Side-chain choices for a nanobody against an archaeal thioredoxin domain

The target, a thioredoxin domain-containing protein from unclassified Euryarchaeota: MAAPLEIRTVQDFRREVEGSAEPTVILFTTSWCPFCRRFQPRFVEAATKADVRCAIVYIDDWDNPLWDEYGVEVVPTLVLFEKGKPVHRRDGILGQGLGQRDLEAILARAPAPASA

The starting binder, a 114-residue nanobody (VHH): QVQLVESGGGLVQAGGSLRLSCAASGSIDNIMFTGWYRQAPGKQRELVAAIFMRLGTAYADSVKGRFTLSRDNAKNTVYLQMNSLKPEDTAVYYCNVWVDDEYWGQGTQVTVSS

Predicted starting complex, target first:
Amino acid sequence: MAAPLEIRTVQDFRREVEGSAEPTVILFTTSWCPFCRRFQPRFVEAATKADVRCAIVYIDDWDNPLWDEYGVEVVPTLVLFEKGKPVHRRDGILGQGLGQRDLEAILARAPAPASA
Amino acid sequence: QVQLVESGGGLVQAGGSLRLSCAASGSIDNIMFTGWYRQAPGKQRELVAAIFMRLGTAYADSVKGRFTLSRDNAKNTVYLQMNSLKPEDTAVYYCNVWVDDEYWGQGTQVTVSS
């Protein structure tokens, strides 16, 4: 139950997401996209309630290599990473973005916390 | 530094057409986002149409099929063609551009009478 990690460099993305063994739900976002600005507060709220590690990844620069490396064609986009690799994603719809159903869908795919 | 000048607004009867222009003082070739917002009295500013670098062109549902966004890079100008105008399209329309920072035009009034 913590605020999502904010990742603003490719180097930090490589360390914190690709280099993590912990399942992580990320939001690919940009500061200039109005659909990201609308959705991001919902992601933050869901992340503070979730048992899974969450991060916000800013890819504002057009030449940020993550656009092509992960086939990001729309922002906002949600991706579940496990063992440093993408295993599930919810692409936004250009002109609409993402919604509550997309949050629920990707969080439902996240590994359950360890059984008591 | 980028300065934006909107033009083409005015009064038009329902069913009519207007073409808004947004002329930039510098190159718009490397922009991340360019588009038009509108704000009616007592309402929040809303995105109408946008061109995104890498992503394509998007329209609000309320204007799809009636409005067309285009740009002319040689003239550093973005256009919004508005057809089949309705009274609910009445608003101040703002040009918005992102390069290394956000820039806004002054706004141009569009009034659609019944």

The site on the target combined helical residues (P34, F35, R37, W67, D68) with loops (S31 to C33, D60 to W62, N64, E73 to V75, L94 and G95), offering a mix of aromatic, aliphatic and charged side chains. Numbering runs sequentially along each chain and follows no antibody scheme.

All structures and binding effects here were computed, not measured in a laboratory. Each variant was compared with the baseline, meaning the best design up to that point. The first baseline was the starting nanobody, which could not be placed reliably on the target.

1. F52Y, in the binder's CDR2, weakened predicted binding. The mutation added a hydroxyl to the aromatic ring, but neither version had a trustworthy position on the target, so no contact could explain the loss. F52 stayed.

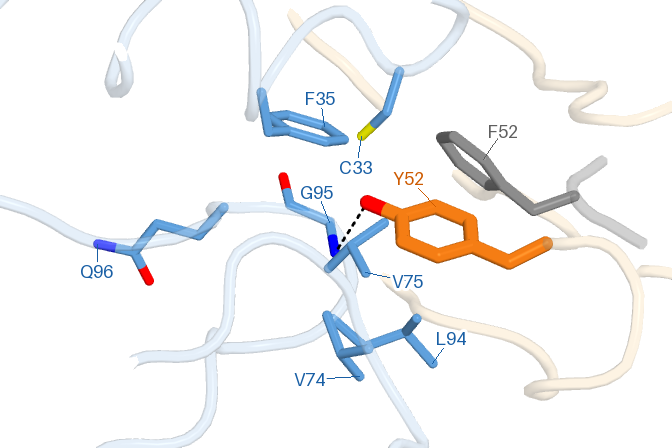
F52Y, with the old side chain in gray, the new one in orange and target residues, including F35, V75 and L94, in blue. In every panel, a dashed line is a polar contact in that particular model; the description keeps to bonds found in a majority of the models.

2. With L55A in CDR2, the predicted affinity stayed about where it was. Trimming leucine to a methyl group left the binding mode as uncertain as before, so the tie said little about what this position could do in a formed interface. L55 was retained.

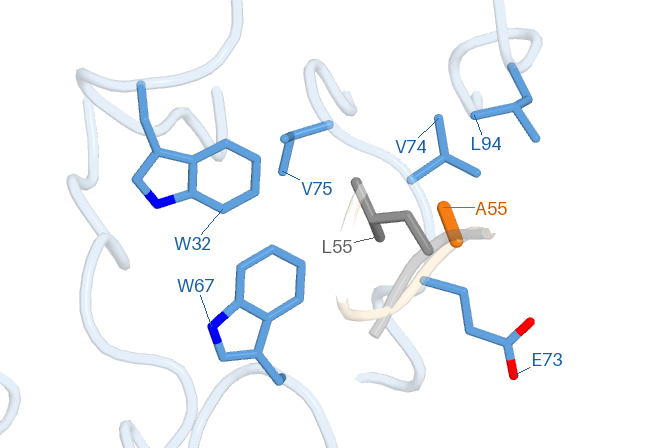
L55A with target residues W32, W67, V74, V75 and L94.

3. Think of G56Y, also in CDR2, as a downgrade to modelled binding. A bulky ring in place of glycine may have crowded the loop or restricted its backbone, though there was no dependable complex in which to check this. The baseline did not change.

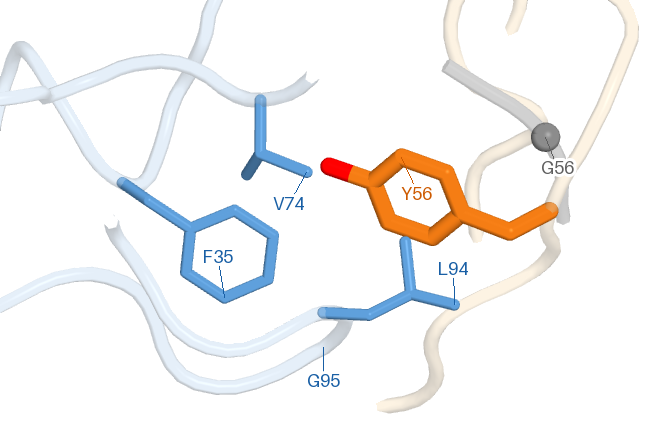
G56Y with target residues F35, V74, L94 and G95.

4. What happened to predicted binding with M32K in CDR1 was that it went up. The nanobody now took a well-defined position, with its K32 lying against target W32 and forming a salt bridge with target D61. Lysine offers a hydrocarbon stem and a positive tip, which plausibly suited a tryptophan beside an acidic loop. M32K was carried forward.

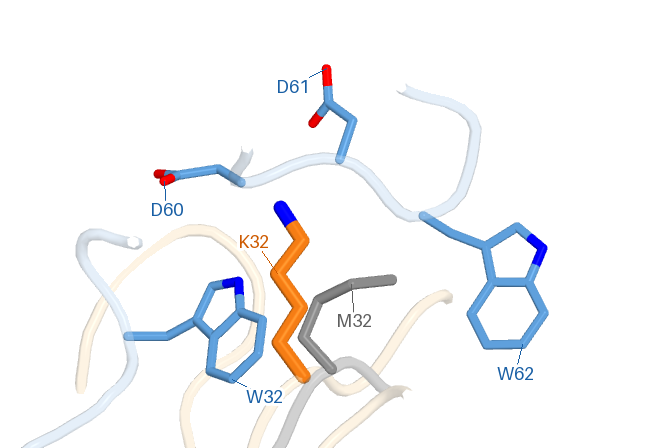
M32K with target residues W32, D60, D61 and W62.

5. Variant G56L, assessed against the target, showed a large loss in predicted affinity. Binder G56 had only grazed target L94, and with leucine the complex became uncertain again. Together with G56Y, this suggested that the CDR2 loop needed glycine's small size or backbone freedom. G56 stayed.

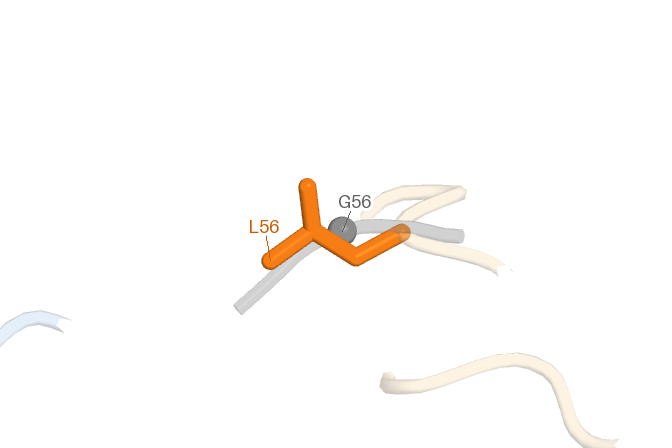
G56L in the binder, with no target residue near enough to be drawn.

6. The computed binding verdict on F33Y in CDR1: improved. Phenylalanine had rested on target P34, whereas tyrosine leaned on target W32. Elsewhere, binder L55 picked up target V75 and binder F52 lost target L94, so the benefit may have come from a small resettling of the interface. Y33 joined K32 in the baseline.

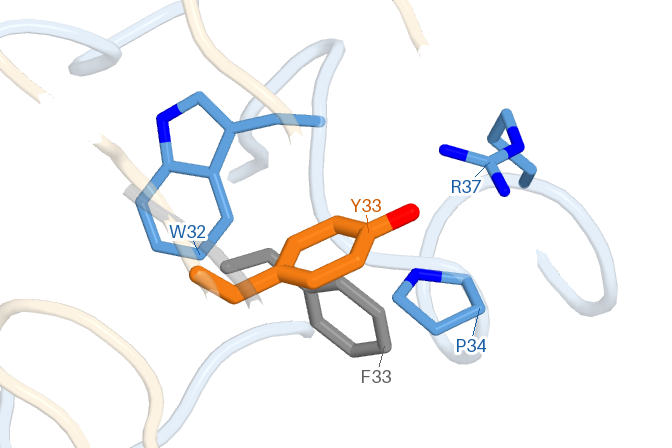
F33Y with target residues W32, P34 and R37.

7. E102Y, in the binder's CDR3, greatly weakened predicted binding. The glutamate had made a salt bridge with target R37, which a neutral tyrosine cannot reproduce, and the variant had no reliable placement. That charge pair probably helped hold CDR3 against the helix. E102 was kept.

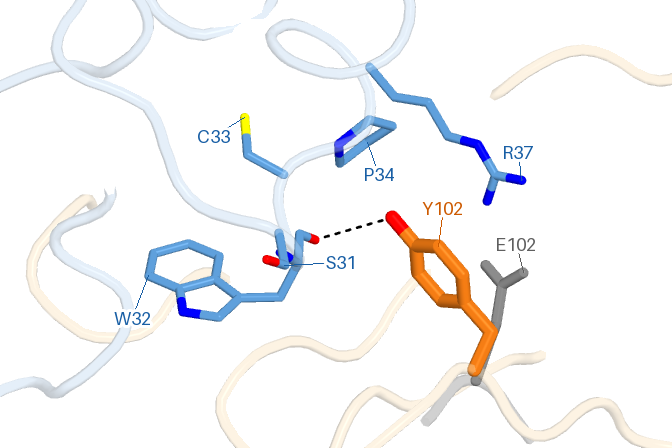
E102Y with target residues S31, W32, P34 and R37.

8. With M53Y in CDR2, the modelled affinity fell sharply. Methionine had touched both W32 and W62 of the target, while tyrosine kept only W62. Binder K32 and L55 also gained contact with W62, but L55 left target W32 and V75. A flexible chain apparently fitted the two tryptophans in a way the rigid ring could not, and M53 stayed.

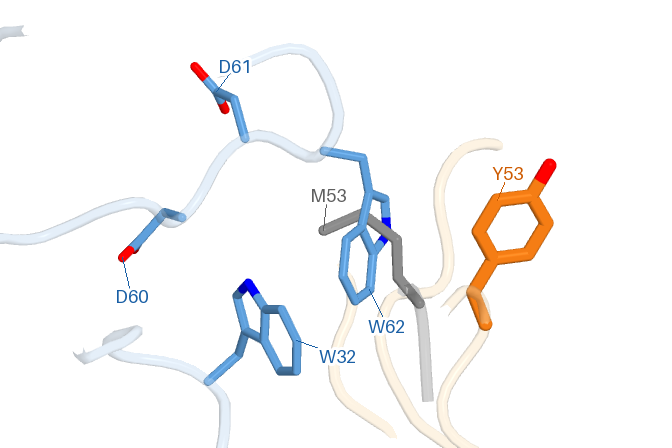
M53Y with target residues W32, D60, D61 and W62.

9. K32Y in CDR1 amounted to a major downgrade to expected binding. In this baseline the lysine lay against target W32, without its earlier salt bridge. Tyrosine reached both target W32 and W62, but binder M53 lost its hold on W32. That disruption, or the removal of a positive charge near the acidic loop, may have outweighed the added aromatic contact. K32 remained.

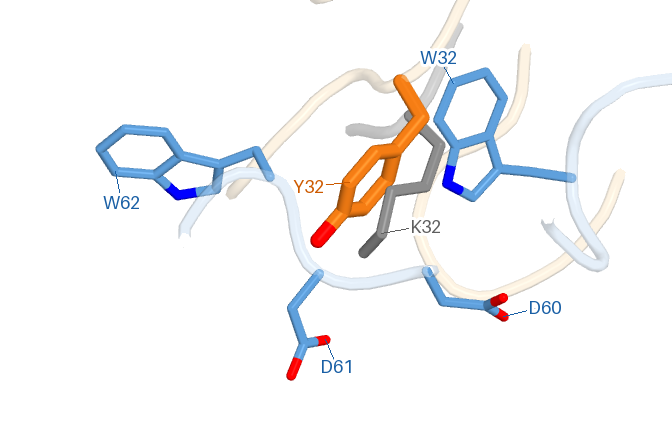
K32Y with target residues W32, D60, D61 and W62.

10. What happened to predicted binding with Y33D was that it dropped steeply. The tyrosine had sat against target W32, and with aspartate no credible binding mode remained. One possible reason is that such a short side chain held its charge where it was poorly solvated. The baseline kept Y33.

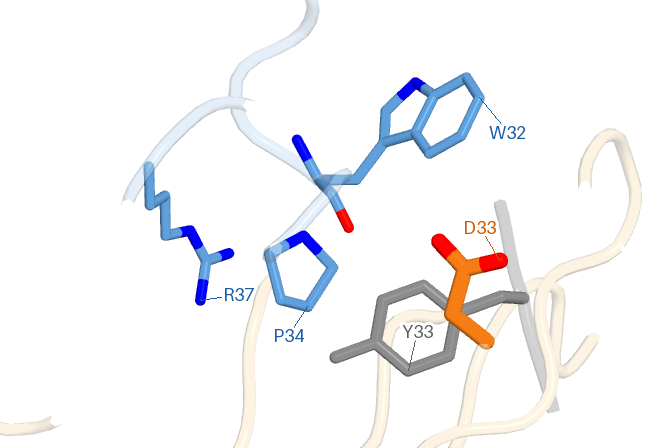
Y33D with target residues W32, P34 and R37.

11. Variant R54N in CDR2 came out with a large loss in computed affinity. Arginine had hydrogen-bonded to the backbone of target W62, lain against target W62 and W67, and formed a salt bridge with target D68. Asparagine, short and neutral, was presumably unable to cover those roles, and the nanobody could no longer be placed with confidence. R54 stayed.

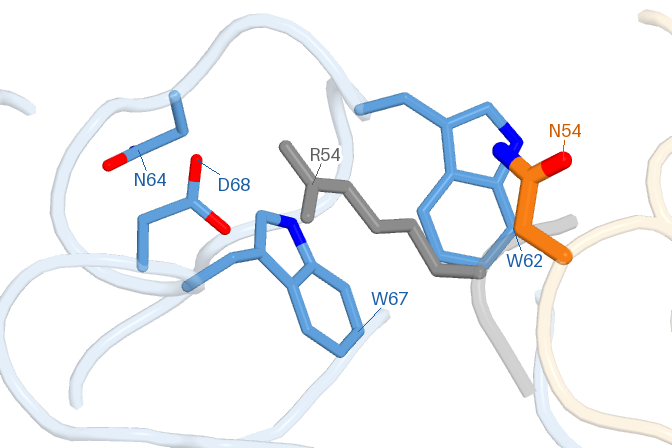
R54N with target residues W62, N64, W67 and D68.

12. The predicted binding verdict on R54M: much worsened. Methionine still met target W62 but gave up the hydrogen bond, the salt bridge and target W67. Binder M53 lost target W32 and W62, and binder L55 lost W32. New contacts from binder K32 and L55 to target W62, and from F52 to target L94, did not compensate. A long side chain alone seemed insufficient, and R54 was again retained.

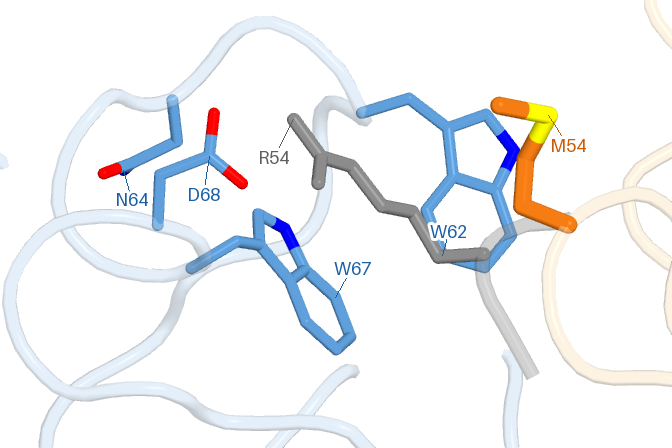
R54M with target residues W62, N64, W67 and D68.

13. Y33E in the binder left predicted binding about as it was. Glutamate only brushed target W32, where tyrosine had made fuller contact. The tie argued against charge alone as the problem with aspartate; perhaps the extra methylene let the carboxylate reach water. Y33 stayed in the baseline.

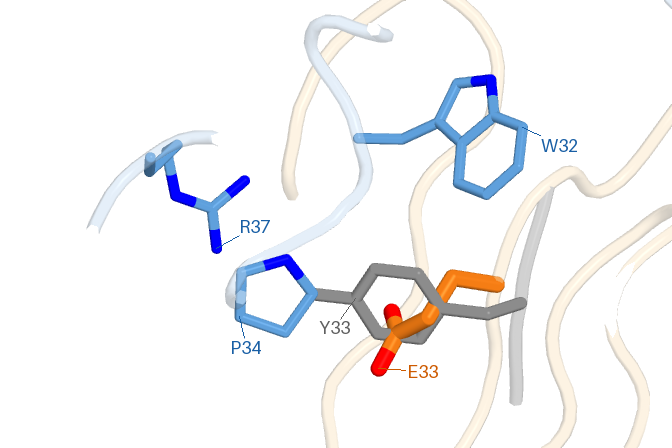
Y33E with target residues W32, P34 and R37.

14. With L55M in CDR2, the predicted affinity rose. Both side chains sat among target W32, W67, V74, V75 and L94, so no new partner explained the gain. Unbranched, flexible methionine may simply have followed the shape of this hydrophobic patch better. The neutral L55A result had come before there was a defined interface to fit. M55 was carried forward.

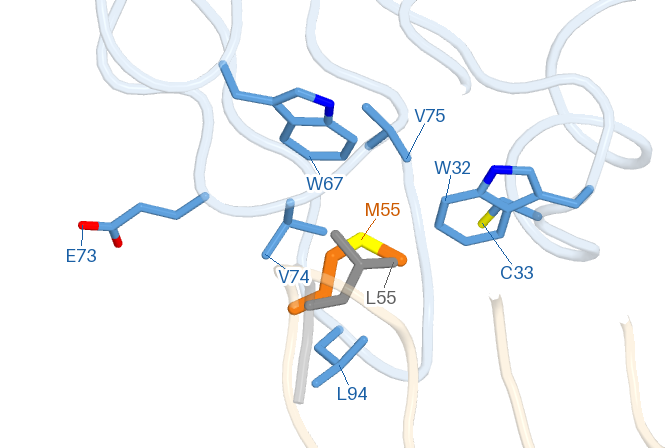
L55M with target residues W32, W67, V74, V75 and L94.

15. Think of T57I in CDR2 as a neutral mutation for modelled binding. Threonine and isoleucine each made only glancing contact with target L94, consistent with a position at the rim. Binder F52 gained target L94 and binder W98 gained target R37, without a clear benefit. The mutation was not kept.

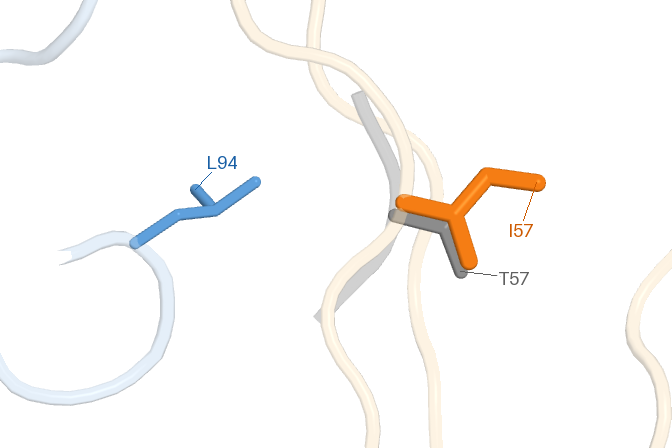
T57I with target residue L94.

16. What happened to predicted binding with Y33V in CDR1 was that it went up. Valine preserved the contact with target W32, and binder W98 in CDR3 newly reached target S31. The compact hydrophobic side chain may have let its neighbours settle closer. V33 entered the baseline.

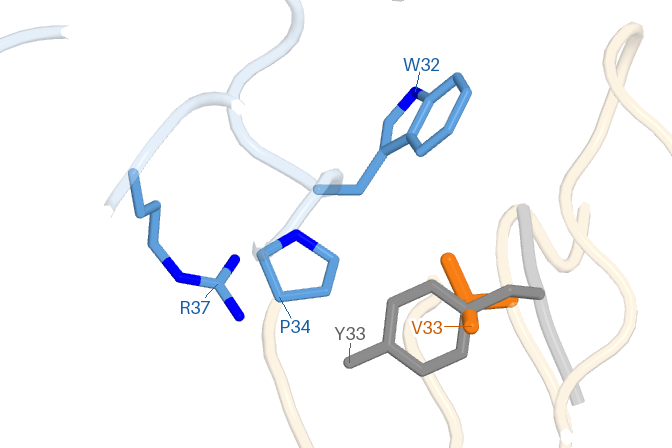
Y33V with target residues W32, P34 and R37.

The best design overall differed from the start by M32K, F33V and L55M. It was predicted to bind far better than the starting nanobody, with a confidently modelled interface.

Its sequence: QVQLVESGGGLVQAGGSLRLSCAASGSIDNIKVTGWYRQAPGKQRELVAAIFMRMGTAYADSVKGRFTLSRDNAKNTVYLQMNSLKPEDTAVYYCNVWVDDEYWGQGTQVTVSS

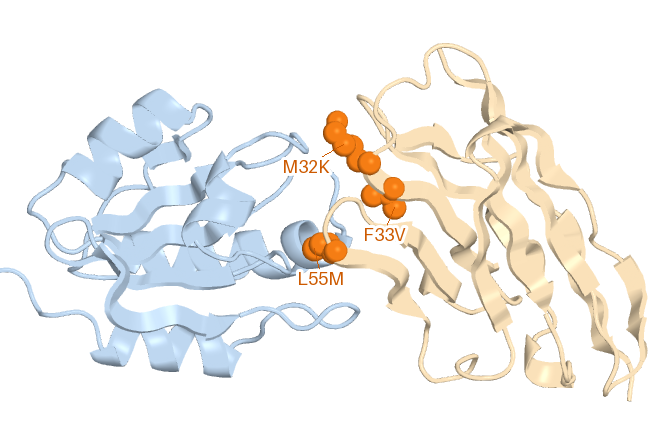
The whole final complex, with the target in pale blue, the binder in pale orange and the side chains from M32K, F33V and L55M as orange spheres.

As for what this target wants, the predictions favored a binder that surrounded target W32, here using K32, V33, F52, M53, M55 and W98. CDR2 carried much of the interface. It did best with flexible hydrophobic side chains at 53, against target W32 and W62, and at 55, in the patch around target V74, V75 and L94. Binder F52 also covered target P34, F35 and L94. Framework L47 on target F35 and binder A58 on target L94 added packing, though these two, like W98, were never varied.

Around that core, the predictions favored arginine at binder position 54, for target D68 and the W62 backbone, and glutamate at 102, opposite target R37. In CDR1, lysine was the best residue tried at 32 and compact valine the best at 33, while position 57 in CDR2 accepted threonine or isoleucine about equally. The changes to avoid, on this computed evidence, were tyrosine at 32, 52, 53 or 102, aspartate at 33, neutral replacements for R54, and bulky residues in place of G56.